# Side-chain chemistry at a minibinder interface with HMPREF3293_02283

The target was the UPF0342 protein HMPREF3293_02283 from Eubacteriales, or possibly one domain of it. Its largely helical site included an exposed patch around F49, A53 and L56, neighbouring lysines K38, K42, K45 and K46, and a mixed polar and aromatic stretch from E89 to Y100.

Target sequence: MVNVYDKANELAGLIKQSDEYKAYDRIKDEVYEDEQNKRMIKDYKKLQFEAQAAYLTGQEPAPELMEKIQKMGEVLQFNPKITEFFSAEYKFNTLVSDVYKIIGDACDVGANMFDED

The 66-residue minibinder met this site with two helices.

Starting binder sequence: NEREEKRKLYKELVKLYRKAYREMMKMLREAERRGDEEEEEEIFERYGLFLDILFQIIMRVKKSLQ

Structure prediction before any mutation:
């Protein structure tokens, strides 16, 4: 008899075997070998998360925050390893997001997908 | 009715994003105070990918509400 959890585990395995995951995992290891690149990615993402959190609540992110994000982005875009990392990450995130969309569309479910507090 | 349900989903996903962001920042500050760079990396990797994916999902739901 087919078990939903067995199929979910199979799906997770297929995601890890995907070209998107493999490319992301490989470039992450490569870019993180350089501690400077790793630190720059972390710093940039922290600023992005802060701006996203404000945006999602209707608040305007501080102009200083947006200036920092823009200036770091201008520097990072000329680093080939970092650019490849963000591209691979976006493709992998899109794969996972597409899976969630398929499930949500099929079941009209999502209001309780994540617990509050 | 479908549109109203999507608006409720959007609001719940935003609440989840904010909760996860606050928790990540709290844990990062505690790890920084202890000087534990390995712990900082683990926290960032665990929450960072989740927040990136969740943001994409939220923005796709928002777009479908236009």
């Amino acid at each position: 008899m087919v078990n939903v959890y067995d199929k979910a585990n199979e799906l997770a395995g297929l995601i890890k075997q995907s070209d998107e995951y493999k490319a992301y995992d490989r470039i992450k290891d490569e870019v993180y070998e350089d501690e400077q690149n790793k630190r720059m990615i972390k710093d940039y993402k922290k600023l992005q998360f802060e701006a996203q959190a404000a945006y999602l609540t209707g608040q305007e992110p501080a102009p200083e925050l947006m200036e920092k994000i823009q200036k770091m982005g201008e520097v990072l875009q000329f680093n080939p390893k970092i650019t490849e990392f963000f591209s691979a990450e976006y493709k992998f995130n899109t794969l996972v997001s597409d899976v969630y969309k398929i499930i949500g569309d099929a079941c009209d479910v999502g209001a309780n997908m994540f617990d509050e507090d | 009715n479908e549109r109203e349900e999507k608006r409720k989903l959007y609001k719940e996903l935003v609440k989840l994003y904010r909760k996860a962001y606050r928790e990540m920042m709290k844990m990062l500050r505690e790890a920084e105070r202890r000087g534990d760079e390995e712990e900082e990396e683990e926290i960032f990797e665990r929450y960072g990918l989740f927040l990136d994916i969740l943001f994409q999902i939220i923005m796709r739901v928002k777009k479908s509400l236009q």

All structures and binding effects described here were computed, not measured. Each candidate was compared with the parent sequence, meaning the best design up to that point, and mutations always refer to the binder.

## Contacts around target Y100 and N93

Binding was evaluated for L13Q+L28S, which was predicted to make little difference. In helix 1, Q13 gained a hydrogen bond to target Y100, while S28 gave up leucine's marginal contact with target K46. Binder E32 also lost its salt bridge to K46, so gains and losses may have cancelled. The parent sequence was kept.

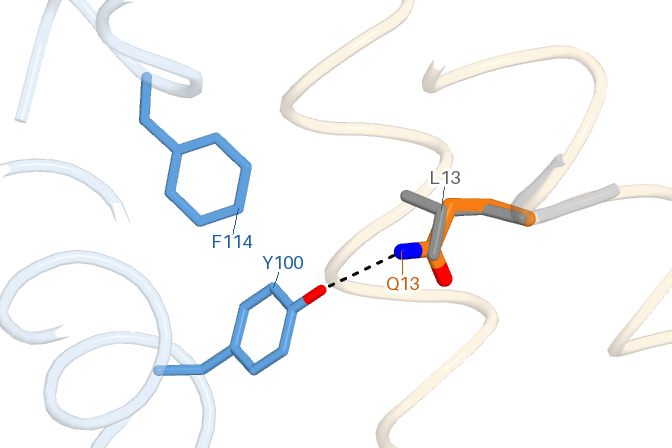
L13Q near target Y100 and F114, with the old side chain in gray, the new one in orange and target residues in blue. Only one of the repeated predictions is pictured each time, with dashes for its possible hydrogen bonds; the discussion ignores those that don't recur across predictions.

When the binder carried Y10V+R18F+E45Y+I53H, its predicted affinity fell. V10 left target L56, but F18 added target A53, Y45 reached target Y21, Y24 and K28, and H53 hydrogen-bonded to target N93. Meanwhile binder Y21 and F44 lost their packing on target A53 and F49, respectively. The new contacts perhaps came at the expense of established ones, and the set was dropped.

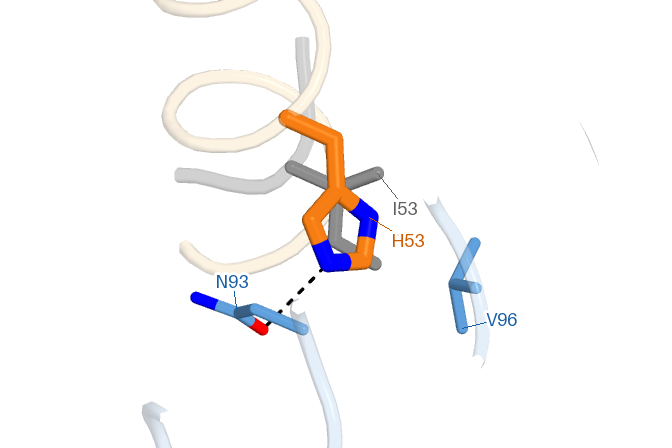
I53H beside target N93 and V96.

## The face around target F49 and L56

With K11R+F44W applied, predicted binding went up, giving a new parent sequence. Position 11 made no lasting contact as either residue. In helix 2, W44 lay against target K42, K45, K46 and F49, as phenylalanine had, and binder E41 gained a salt bridge to K42. The larger indole plausibly covered the lysines' hydrocarbon stems better, although it was not tested alone.

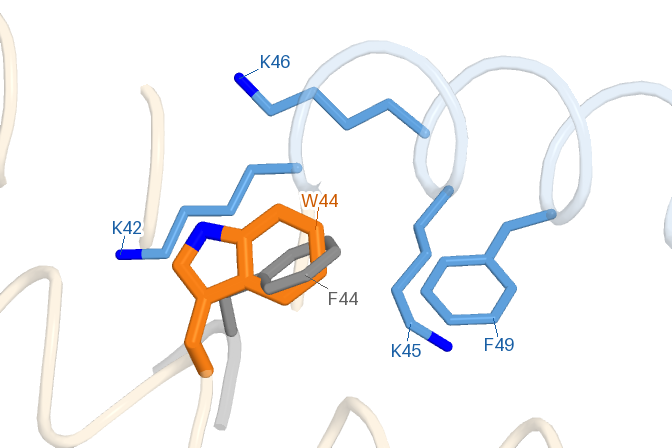
F44W among target K42, K45, K46 and F49.

Evaluation of L9K+Y17W indicated improved binding in the model, and both mutations were carried forward. K9 exchanged packing on target M113 for glancing contacts with the target's D108–G110 loop. W17 lost tyrosine's hydrogen bond to target Q52 but extended its packing from Q52, A53 and L56 to F49. Broader nonpolar coverage may have outweighed the polar bond.

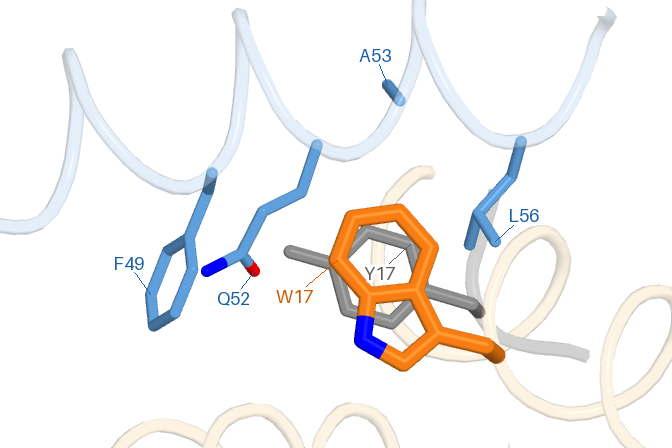
Y17W against target F49, Q52, A53 and L56.

A binder carrying R18L+E41D+F55W+Q56I had higher predicted affinity and became the parent sequence. L18 packed on target A53 as well as T57, D41 retained the salt bridges to target K38 and K42, and W55 kept phenylalanine's partners, target Q52, Y55 and L56. Where Q56 had only grazed the surface, isoleucine settled against target Y90, N93 and S97. Added hydrophobic burial was a plausible cause, though no single mutation could be credited.

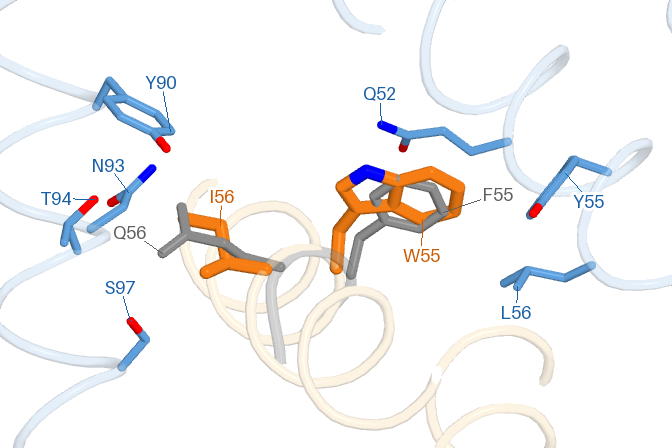
Q56I near target Y90, N93 and S97, and F55W near target Q52, Y55 and L56.

## The target's E89–Y100 stretch and the A111 loop

Applying K15G+I57M left predicted binding level, and neither mutation was retained. Position 15 stayed clear of the target. M57 kept isoleucine's contact with target Y100 but lost target S97, suggesting some latitude in side-chain shape there.

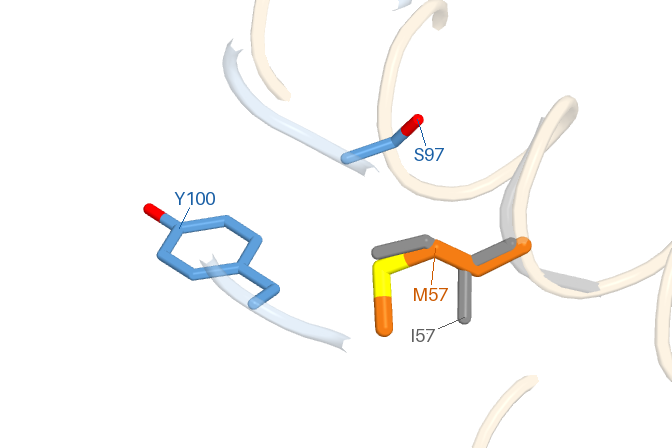
I57M beside target S97 and Y100.

E12V+L49S was predicted neither to help nor to hurt binding, so the parent sequence stood. V12 lost contact with target A111, and S49 replaced leucine's packing on target Y24, E89 and F92 with a light touch on Y24. Either these contacts contributed little, or a new salt bridge from binder K9 to target D105 compensated.

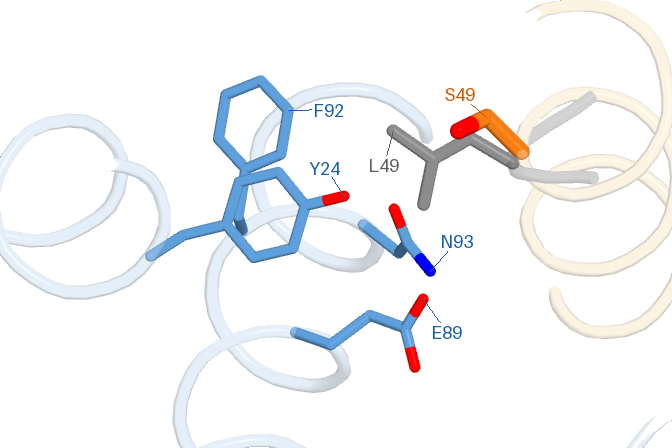
L49S near target Y24, E89, F92 and N93.

With E12Q+L51F in the binder, computed affinity declined, and the pair was discarded. Q12 added hydrogen bonds to target D115 and the backbone of A111. F51 packed on target F49 as leucine had, but binder D52 lost its own contact with that ring. The bulkier phenylalanine may have crowded an already occupied surface.

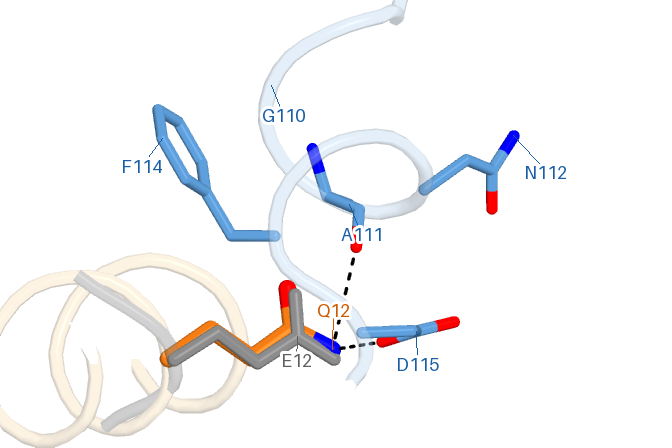
E12Q at the target's G110–D115 segment, including A111.

When I53A+I57Y was applied, predicted binding stayed flat, and the parent sequence was unchanged. Despite its size, A53 still reached target N93, V96 and Y100, losing only S97. Y57 also left S97 but packed on target Y100 and K101, and binder F50 gained contact with Y100. This region appeared able to accommodate a redistribution of bulk.

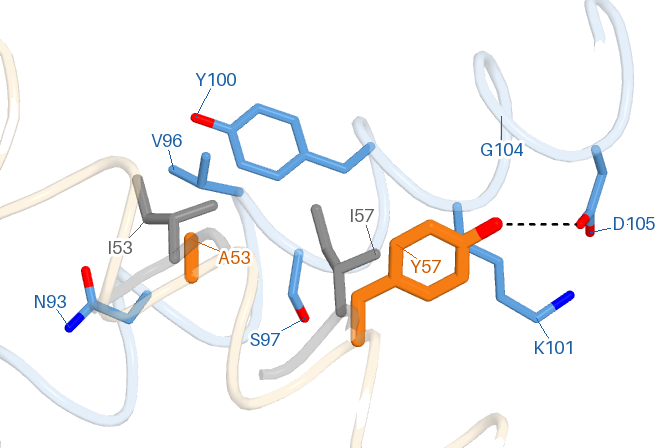
I53A and I57Y along target N93, V96, S97, Y100 and K101.

## Target F49 and its flanking surfaces

Binding was assessed for E12R+V14L+K15I+L51N, which weakened it in the model and was not adopted. R12 lost target A111, L14 kept valine's contact with target L56, and I15 made no lasting contact. N51 still met target F49, but placed a polar amide against an aromatic ring. The cost of removing water from that amide was one possible explanation.

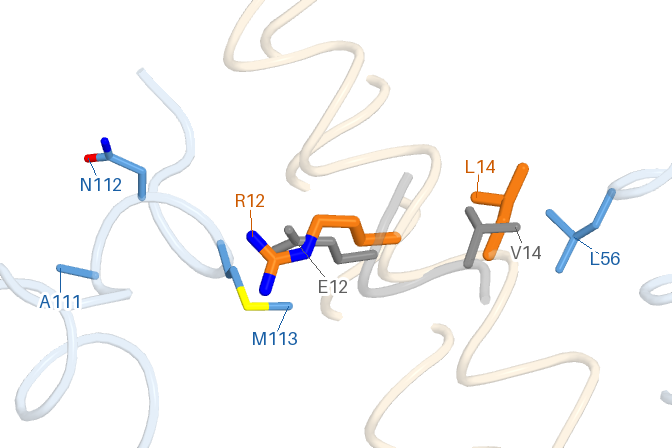
E12R and V14L, with target A111, N112, M113 and L56.

For a binder bearing W17M+G48I+L51F+I56N, predicted affinity dropped sharply, and the candidate was rejected. M17 retained only target L56, abandoning F49, Q52 and A53. I48 added bulk against target K45 and F49, and with F51 present, binder D52 again lost F49. N56 hydrogen-bonded to target N93 and S97 but no longer packed on Y90. Reduced nonpolar coverage and crowding could both have contributed.

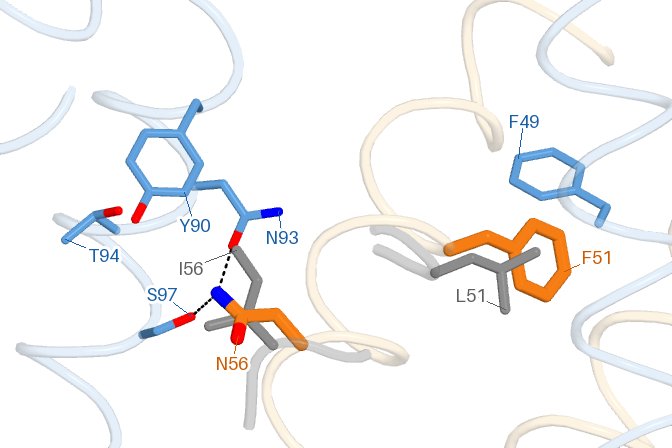
I56N near target Y90, N93 and S97, and L51F near target F49.

Introducing W17Y+K19E+W44F+W55F lowered predicted binding, so the tryptophans stayed. Position 19 had no steady partner before or after. Y17 recovered its hydrogen bond to target Q52, but both Y17 and F44 lacked the tryptophans' contact with target F49, and F55 lost target Y55. The result was consistent with a collective benefit from the larger rings.

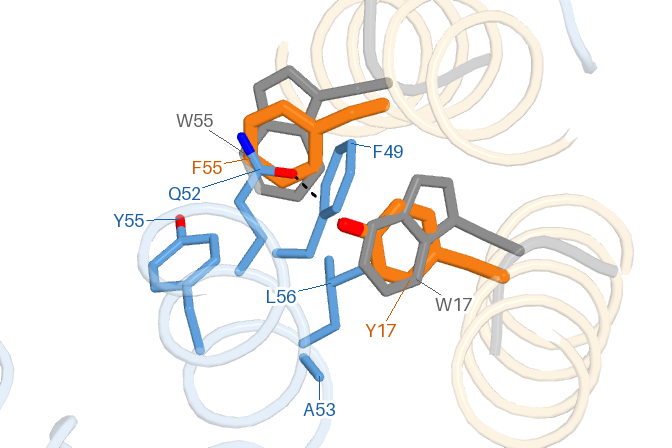
W17Y and W55F around target F49, Q52, A53, Y55 and L56.

L51F+I57Y was computed to hurt binding and was set aside. Y57 traded packing on target S97 and Y100 for a backbone hydrogen bond to S97 and contact with target K101. F51 remained on target F49, while binder M24 and D52 both lost it. Because I57Y had been tolerated alongside I53A, suspicion fell on L51F, although Y57 might have needed the room that alanine provided.

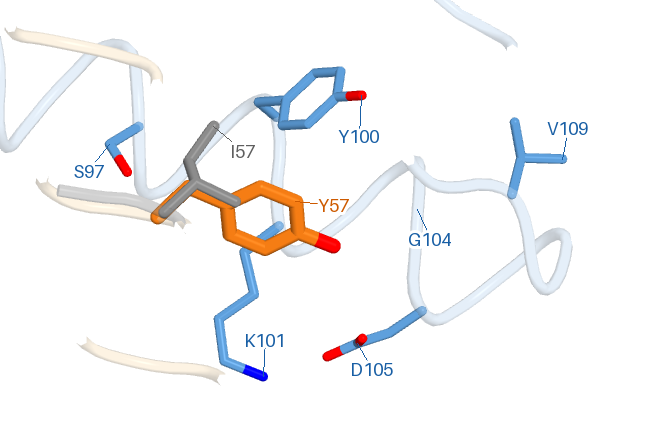
I57Y near target S97, Y100 and K101.

## The target's Y24–F92 patch and the L56 region

When the binder carried L18G+L49I, its expected affinity decreased, and the parent sequence was retained. G18 lost leucine's packing on target A53 and T57, while I49 gave up target E89 and F92 and only brushed Y24 and N93. Given the earlier tolerance of serine at position 49, the likelier cause was G18, which removed a contact and introduced a poor helix former.

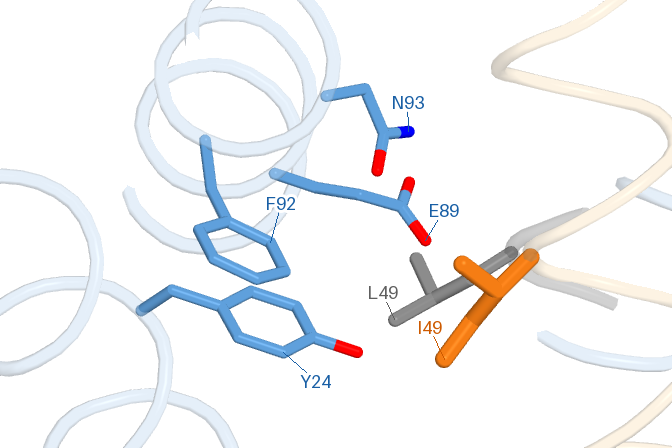
L49I near target Y24, E89, F92 and N93.

With L49G+W55F applied, predicted binding held steady, and the pair was not carried forward. G49 made no lasting contact, and F55 kept target Q52 and L56 but lost Y55. Neither the leucine nor this tryptophan therefore seemed essential, which pointed toward positions 17 and 44 in the earlier joint replacement of the tryptophans.

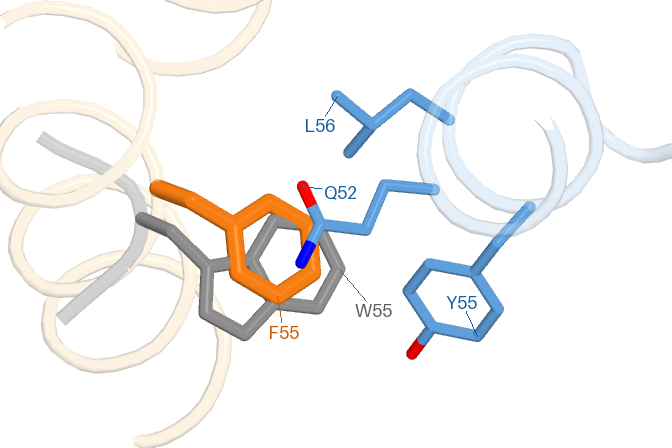
W55F against target Q52, Y55 and L56.

Evaluation of Y10F+I58L showed no clear change in predicted binding, leaving the parent sequence in place. Both original residues had only skimmed target L56; F10 lost that contact and L58 preserved it. Conservative substitutions at the interface margin apparently mattered little.

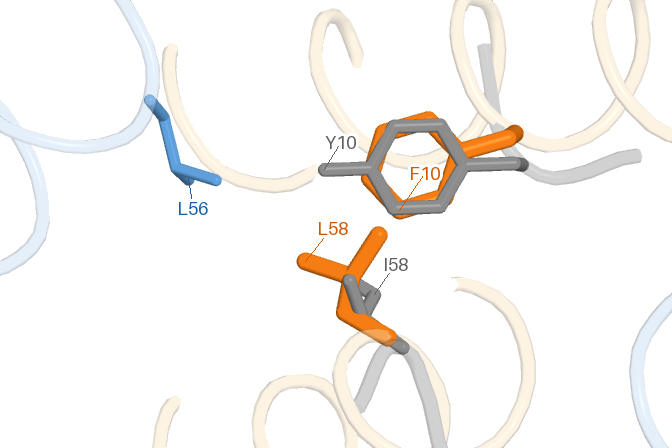
I58L and Y10F in the vicinity of target L56.

## The target's lysine cluster

A binder with E32Y+D41K+L49V+I57S had lower predicted affinity and was not pursued. Y32 lost the salt bridge to target K46, and K41 lost those to target K38 and K42, bringing a positive charge toward a positive surface. V49 had no steady partner, and S57 exchanged packing on target S97 and Y100 for a hydrogen bond to S97. Lost charge complementarity was a plausible, though not isolated, cause.

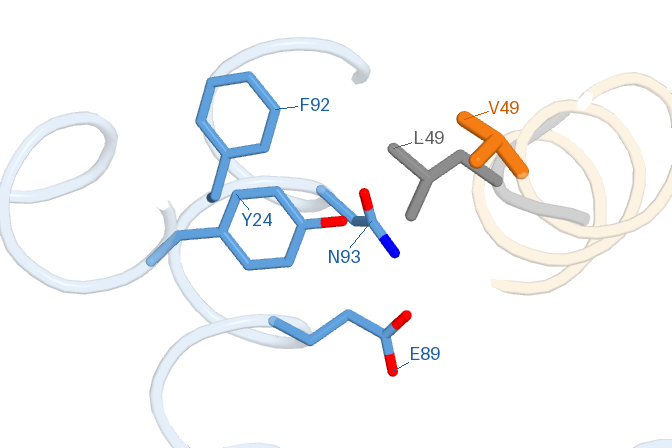
L49V near target Y24, E89, F92 and N93.

When K9Q+D41T was applied, predicted binding went down, and the parent sequence was kept. Q9, like the lysine, merely grazed a target loop. T41 packed on target K38 and hydrogen-bonded to K42, but could not form aspartate's salt bridges, and binder E32 lost its bridge to target K46. A neutral hydroxyl seemed an inadequate substitute for negative charge here.

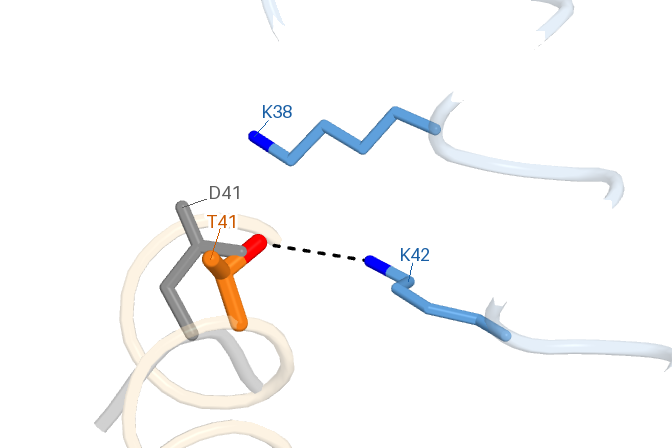
D41T beside target K38 and K42.

## The interface as a whole

The best design overall carried L9K+K11R+Y17W+R18L+E41D+F44W+F55W+Q56I. Its predicted binding was far better than that of the starting design, and its interface was modelled with confidence.

Final binder sequence: NEREEKRKKYRELVKLWLKAYREMMKMLREAERRGDEEEEDEIWERYGLFLDILWIIIMRVKKSLQ

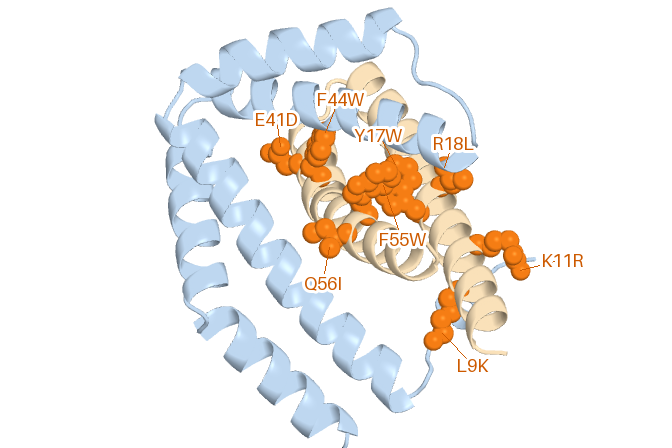
The final complex, with the target in pale blue, the binder in pale orange and side chains that differ from the start as orange spheres.

The predictions favored broad nonpolar coverage of the target's F49–T57 face, with tryptophan at binder positions 17 and 44 and leucine at 18 and 51. They also favored an acidic residue at binder position 41 facing target K38 and K42, and isoleucine at 56 against target Y90, N93 and S97. Binder E32, D52 and R60 supplied further salt bridges, to target K46, K45 and D98 respectively. Binder positions 49, 53, 55 and 57 tolerated some substitutions, in certain combinations.

The predictions disfavored smaller residues at binder position 17, glycine at 18, phenylalanine or asparagine at 51, and neutral or positive residues at 41. Candidates that added hydrogen bonds while giving up packing repeatedly failed to improve. Because every candidate combined mutations, these preferences remained inferences from the pattern across designs.